# Shaping a minibinder for a Rosistilla ulvae sulfotransferase family protein

The starting design is a helical minibinder of 80 residues: MEKFFEKLMEVLKNYPKEVAEPVEKVLEEEYEKYKKNKNISKRQVAKRIIMRLFELLREGKQYNTALIQDIMTVILEDAQ

Its target is a sulfotransferase family protein from Rosistilla ulvae: MGHYTIQQVHRIASSKTRSLPSFSLTRNPWARLFSAYRFAIAGRGTGGTVTAGIRHPKRYQKKEFGTFDSFIFDWLRKRNINKLDGVFRLQSNYVCDNKGRVMVDHLGRLEDLDTTYIWLAKYLGASLEFPHSNRSGTEVNYREHYNSETARIVGDIYAEDVERFRYKF

In silico complex, binder last:
């Protein structure tokens, strides 16, 4: 009787819920992959706590996941990323339909939240102001974990997201 | 206000504890701030929640975009 998730309720929900504005955030594919790697290995070397979005936790305890480089060279590039756990799949799969059309009213960038806050203010009736923070420090720290070869490989693997969302390493 | 937070907390029940926990902490802290100062409007509370959730994503402390989207749906629906 009460087994519908809130997500399922919203998918089945009244016309009012379906008329609400929708949005999604994209992220730099190199930053996203590093975060996905860190998320995947979070239970490594323990009794293994399964985390949401990780359907195969024992997979990420293998030696290939010992470093980010070995993860890229020895595991990731040998696989079809669209058959992996969702954290490793193309972002396009989550924001586009099967014809490549963006299916949300606002597609924002995690690296430029001001544009998303301006969009949200239209619906919340409030000016959302950020203090000017140093965004470069947090948003680019992923680069320290790449070299030129791994950055190129990951850019090739996620080329559809790089091109569609106009990202650069 | 309690009903708004109840709806938000209900979203978390659809997610494993490890995914939900960083968002749950944000919601609990903002609810406690509201209880200590009931002059804070729902719109201001919602604004702070949105900003803090996006910070979690930016800092890599939350990865699950479906959870964030579900929370945002409740916020936007309640603003209507």
């Amino acid at each position: 009787m009460g087994h519908y998730t809130i997500q399922q309720v919203h998918r089945i929900a009244s016309s009012k819920t379906r008329s609400l504005p929708s949005f999604s955030l994209t992220r730099n594919p190199w930053a996203r992959l590093f975060s996905a790697y860190r998320f995947a290995i979070a239970g490594r070397g323990t009794g293994g706590t399964v985390t949401a979005g990780i359907r195969h936790p024992k997979r990420y305890q293998k030696k290939e996941f010992g470093t980010f480089d070995s993860f890229i060279f020895d595991w990731l590039r040998k696989r079809n990323i669209n058959k992996l756990d969702g954290v490793f799949r193309l972002q396009s799969n989550y924001v586009c339909d099967n014809k490549g059309r963006v299916m949300v009213d606002h597609l924002g960038r995690l690296e430029d939240l001001d544009t998303t806050y301006i969009w949200l203010a239209k619906y919340l009736g409030a000016s959302l102001e950020f203090p000017h923070s140093n965004r470069s420090g947090t948003e680019v720290n992923y680069r320290e974990h790449y070299n030129s070869e791994t950055a190129r490989i990951v850019g090739d693997i996620y080329a559809e997201d790089v091109e569609r969302f106009r990202y650069k390493f | 206000m309690e009903k708004f937070f109840e709806k938000l907390m209900e979203v978390l029940k659809n997610y494993p504890k490890e995914v939900a926990e960083p968002v749950e902490k944000v919601l609990e802290e903002e609810y406690e701030k509201y209880k200590k100062n009931k002059n804070i409007s729902k719109r201001q509370v919602a604004k702070r929640i949105i900003m803090r959730l996006f910070e979690l994503l930016r800092e890599g402390k939350q990865y699950n975009t479906a959870l964030i989207q579900d929370i945002m749906t409740v916020i936007l629906e309640d603003a209507q």

All structures and outcomes here come from computational prediction, not measurement.

The binder sits on its third and fourth helices. On helix 3, F54 nestles among target F23, L25, L113, T116, Y117 and L120, while M51 meets target Y117 and F130. Binder R43 and K47 hydrogen-bond to the target backbone, and binder L57 and R58 lean on target L110. Helix 4 reaches target L20, F23 and S24. This design is the first reference, the running best against which each step is judged.

## Step 1: P16I, R43F

Problem: Are P16I and R43F bad news for binding?

Solution: Yes, predicted binding falls, and no reliable pose emerges. Binder P16, in a loop, grazes target A52, while binder R43 hydrogen-bonds to the backbone of target L124. Phenylalanine's side chain cannot make that bond, which may contribute.

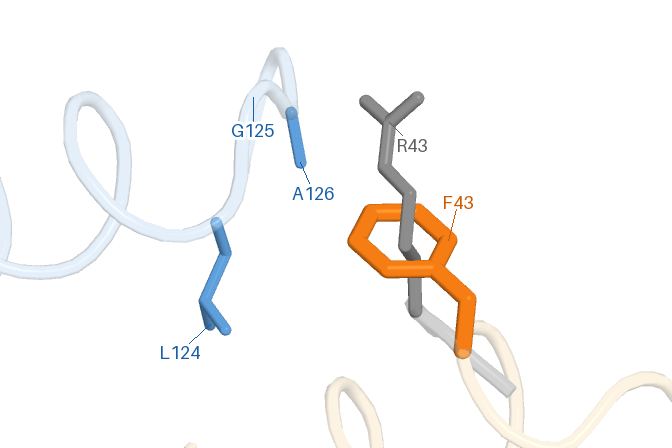
R43F beside target L124, G125 and A126, with the old side chain gray, the new one orange and target residues blue. The close-ups each come from a single predicted structure, whose polar contacts are dashed; only those that persist from model to model count as bonds in the text.

## Step 2: E18I, E77S

Problem: What's the binding outcome of E18I and E77S?

Solution: No meaningful shift is predicted. On helix 2, I18 brushes target T49 and V50, where glutamate has no steady partner. On helix 4, S77 keeps the contact with target L20. As the pose shifts, binder L76 gains target L120 and binder Q80 loses target L20, perhaps an even trade. The reference stays.

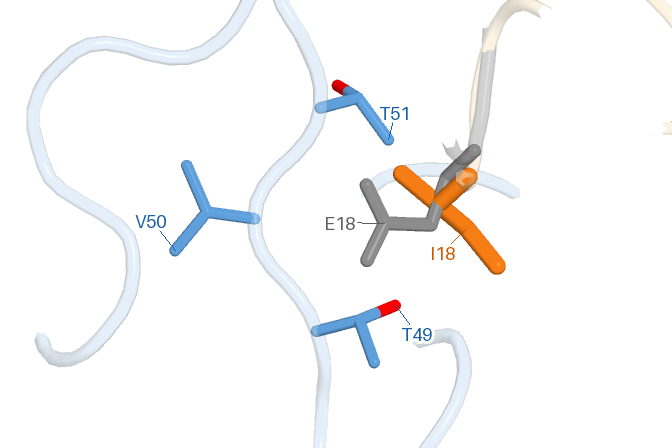
E18I near target T49, V50 and T51.

## Step 3: R43I, F54Y

Problem: How would you describe the impact of R43I and F54Y on binding?

Solution: Negative, most likely, by prediction. The pose becomes uncertain. Isoleucine lacks arginine's means of bonding to target L124, and tyrosine brings a hydroxyl to the largely hydrophobic pocket around binder F54. Either could matter.

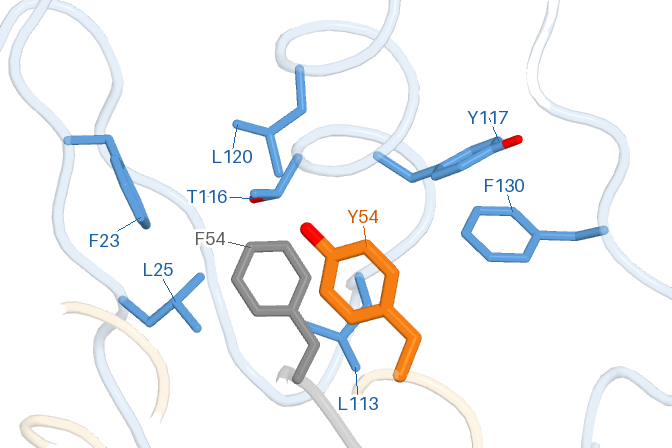
F54Y among target F23, L25, L113, Y117 and L120.

## Step 4: F54Y, E77L

Problem: Is F54Y with E77L bad news for binding?

Solution: Yes, predicted binding is far worse, with no dependable placement. Leucine at binder position 77 should suit its neighbor, target L20, so suspicion falls on burying tyrosine's hydroxyl, though the pair cannot settle this.

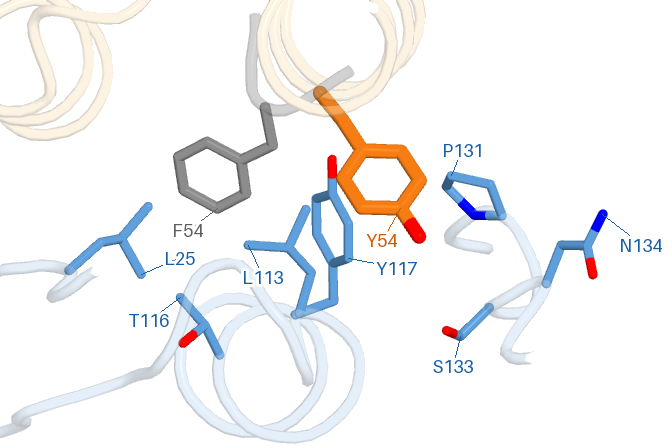
F54Y with target L25, L113, Y117 and P131.

## Step 5: V19A, R58L

Problem: What's the binding outcome of V19A and R58L?

Solution: A predicted reduction. In the reference, V19 on helix 2 skims target F39, and binder R58 rests against target L110. Both replacements shorten the side chain, but without a trustworthy pose the cause stays open.

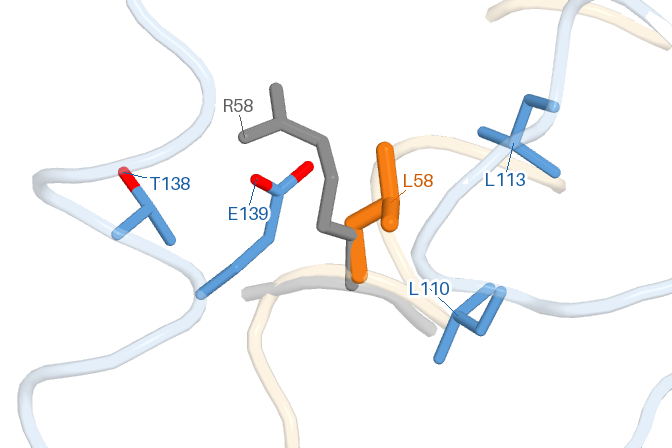
R58L, with the variant laid onto the earlier pose, near target L110, L113, T138 and E139.

## Step 6: Q62K, T65L, Q69H

Problem: How would you describe the impact of Q62K, T65L and Q69H?

Solution: Strongly negative, the prediction suggests. Binder Q62, in a loop, and T65, on helix 4, have no steady partners, while binder Q69 hydrogen-bonds to target S24. The variant cannot be placed reliably, so contacts do not identify the cause.

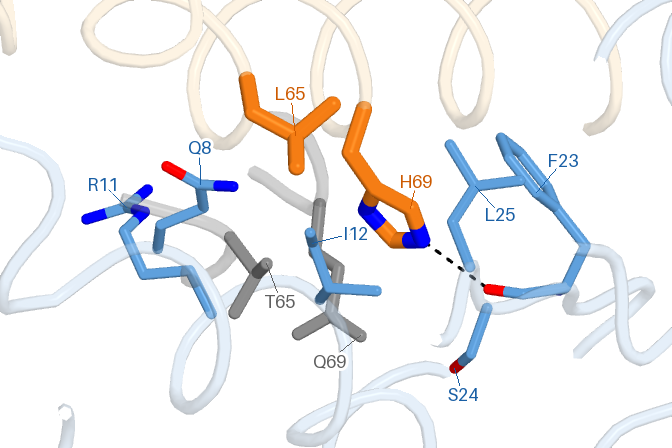
Q69H and T65L near target Q8, R11, I12 and S24.

## Step 7: E18M, F54L

Problem: Do E18M and F54L spell bad news for binding?

Solution: Yes, weaker binding is expected. Binder M18 only grazes target F39 and A52. Of phenylalanine's partners, L54 retains just target Y117, and binder M72 loses target L120. Leucine is hydrophobic but probably too small to fill the pocket.

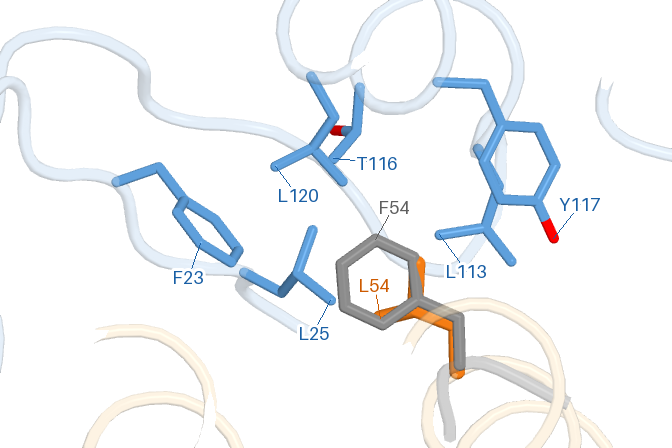
F54L among target F23, L25, L113, Y117 and L120.

## Step 8: Q69D, L76Q, E77G

Problem: What's the binding outcome of Q69D, L76Q and E77G?

Solution: A computed reduction, with the pose unresolved. These helix 4 replacements put a charge where the binder bonds to target S24, add polarity near target L120 and Y123, and remove a side chain touching target L20. Glycine may also loosen the helix.

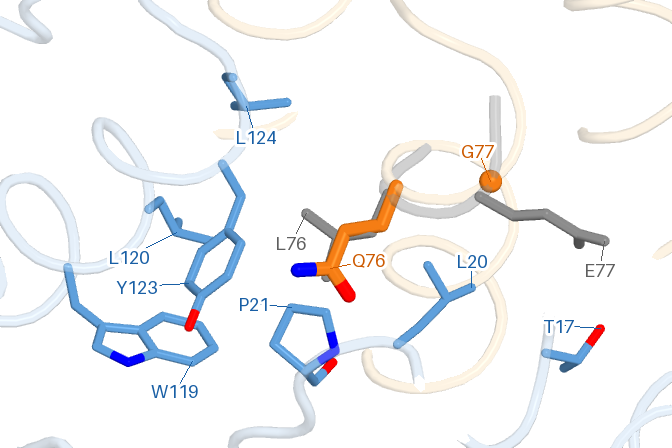
L76Q and E77G, with the variant laid onto the earlier pose, near target L20, P21, L120 and Y123.

## Step 9: R58V, V74Q

Problem: How would you describe the impact of R58V and V74Q?

Solution: Most likely negative, as modelled. No convincing pose results. Binder V74, on helix 4, has no steady partner to lose. At position 58, short, branched valine may reach target L110 less well than arginine and suits helices less.

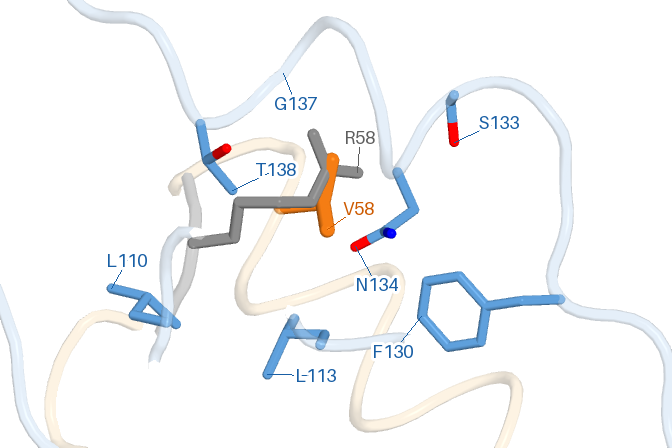
R58V near target L110, L113, G137 and T138.

## Step 10: P16I, E18K

Problem: Are P16I and E18K bad news for binding?

Solution: No, the prediction is neither good nor bad. Binder I16 settles against target T51 and A52, while K18, like glutamate, finds no lasting partner. This extra contact seems to add little, and the reference stays.

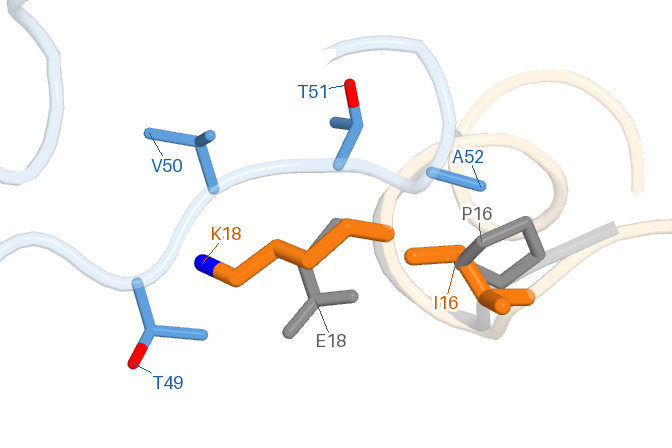
P16I and E18K near target T49, V50, T51 and A52.

## Step 11: R43Q, F54Y

Problem: What's the binding outcome of R43Q and F54Y?

Solution: A large predicted reduction, leaving the pose uncertain. Glutamine can donate a hydrogen bond but may fall short of target L124. F54Y has now lost ground alongside three different replacements, suggesting that the pocket dislikes its hydroxyl.

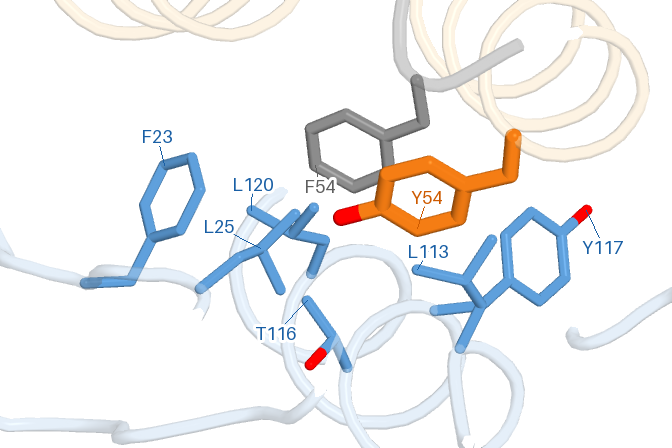
F54Y among target F23, L25, L113, T116, Y117 and L120.

## Step 12: K47L, Q62K, Q69H

Problem: How would you describe the impact of K47L, Q62K and Q69H?

Solution: Positive, most likely, by prediction, and all three enter the reference. Binder L47 trades lysine's bond to the target S127 backbone for nonpolar contact with target A121, L124 and A126, keeping L128. Binder K62 stays unengaged, and position 69 moves from target S24 to H10.

In the shifted pose, binder M51's backbone bonds to target Y117, binder T65 meets target T5, and binder M72 leaves target L120. Step 6 shares Q62K and Q69H, so the contrast points to adding K47L, keeping T65, or both.

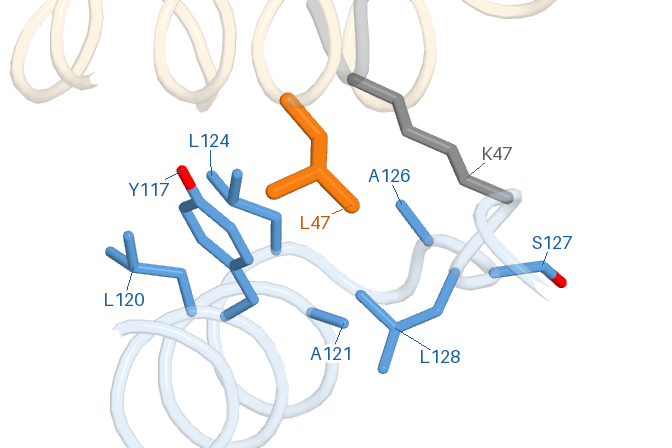
K47L beside target A121, L124, A126, S127 and L128.

## Step 13: R43Y, L76I

Problem: Is R43Y with L76I bad news for binding?

Solution: Yes, predicted binding drops below the new reference. Binder Y43 touches target L124 as arginine does, and position 76 swaps target Y123 for F23. The pose shifts, bringing binder H69 against target Q8 and I12. These contacts do not clearly explain the loss.

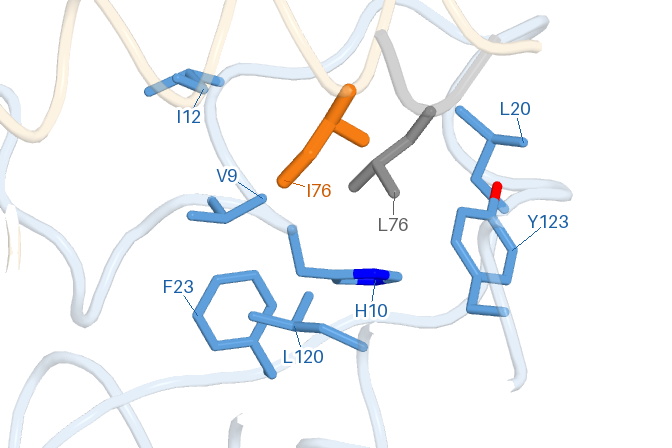
L76I near target L20, F23, L120 and Y123.

## Step 14: K62L, A79R

Problem: What's the binding outcome of K62L and A79R?

Solution: A predicted improvement, and both join the reference. Binder position 62 still lacks a steady partner. On helix 4, where alanine only brushes target L124, the longer R79 hydrogen-bonds to target Y123.

The binder also shifts: L47 gains target L120, L57's backbone bonds to target R27, and R58 meets target E139, while F54 loses target Y117. The benefit may be spread across these changes.

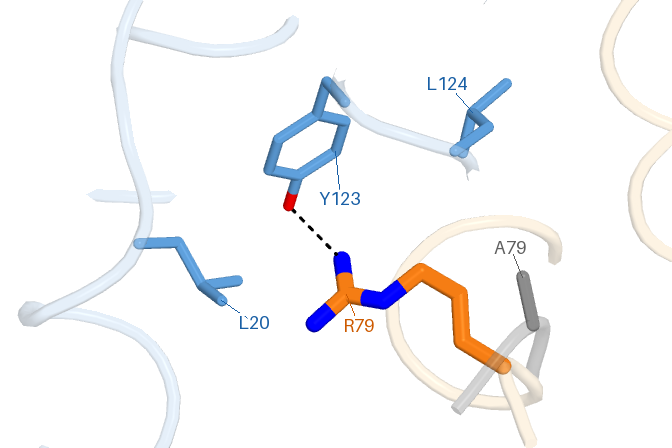
A79R, with the old binder laid onto the new pose, near target L20, Y123 and L124.

## Step 15: L57A, H69W, M72Y

Problem: How would you describe the impact of L57A, H69W and M72Y?

Solution: The expected impact is negative. Binder A57 keeps only a faint touch on target R27 and L110, and W69 gives up histidine's contacts with target Q8 and V9 to skim S22 and F23. Binder position 72, unengaged in the reference, now bonds to the target P21 backbone and meets F23 and L120.

The shifted pose adds contacts with target Y117 and L20, but separates binder R58, Y63 and N64 from target V140, R38 and F39, respectively. The losses apparently outweigh the gains.

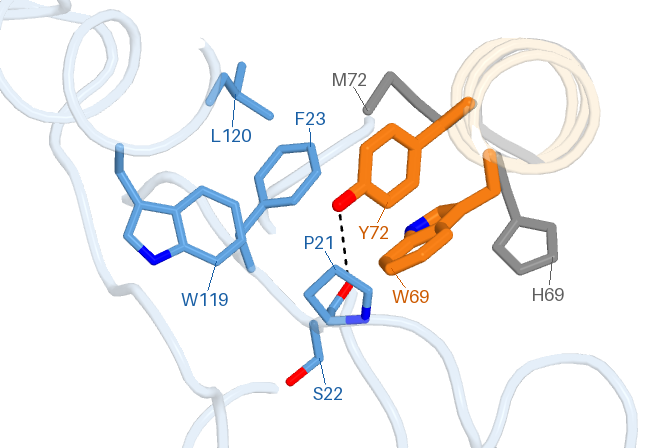
H69W and M72Y, with the old binder laid onto the new pose, near target P21, S22, F23 and L120.

## Step 16: R58K, L76E

Problem: Are R58K and L76E bad news for binding?

Solution: No, the prediction is good news, and both are kept. Binder K58, long and positive like arginine, preserves contact with target L110 and E139 and the backbone-to-backbone bond with V140. Where leucine only grazes target V9 and Y123, binder E76 lies against target L20 and hydrogen-bonds to Y123, plausibly a better match for that polar ring. Binder F54 also regains target Y117.

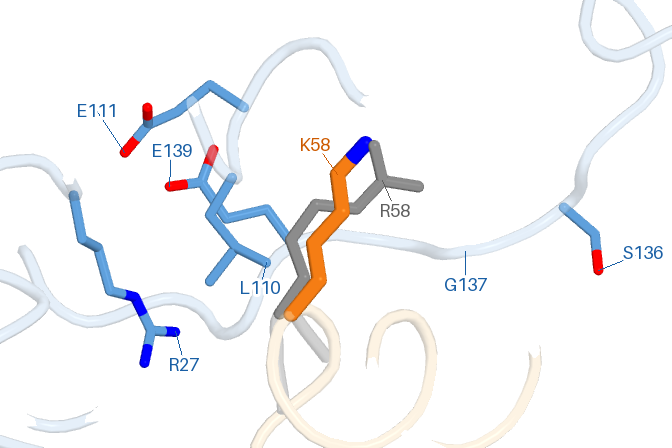
R58K near target R27, L110, E111 and E139.

## What this target wants

The best design overall, predicted to bind far better than the start, is: MEKFFEKLMEVLKNYPKEVAEPVEKVLEEEYEKYKKNKNISKRQVALRIIMRLFELLKEGKLYNTALIHDIMTVIEEDRQ

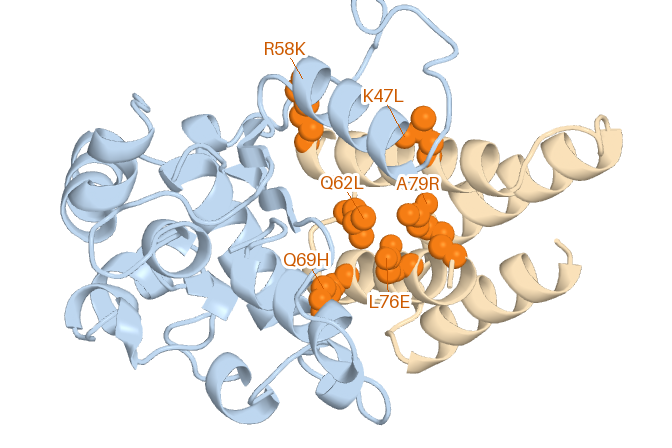
The final complex, with the target pale blue, the binder pale orange and side chains that differ from the start as orange spheres.

This design carries K47L, R58K, Q62L, Q69H, L76E and A79R. They arrive in groups, so individual roles are inferred.

The predictions favor a hydrophobic center on binder helix 3: phenylalanine at 54 in the pocket around target F23, L25 and L113, methionine at 51 against target Y117 and F130, leucine at 47 by target A121 and L124, and leucine at 57 on target L110. Around it, they favor a long, positive side chain at binder position 58, histidine at 69 near target I12, and long polar residues at 76 and 79 that reach target Y123.

They disfavor designs with tyrosine or leucine at binder position 54, shorter nonpolar residues at 57 or 58, or any of the tested replacements for R43.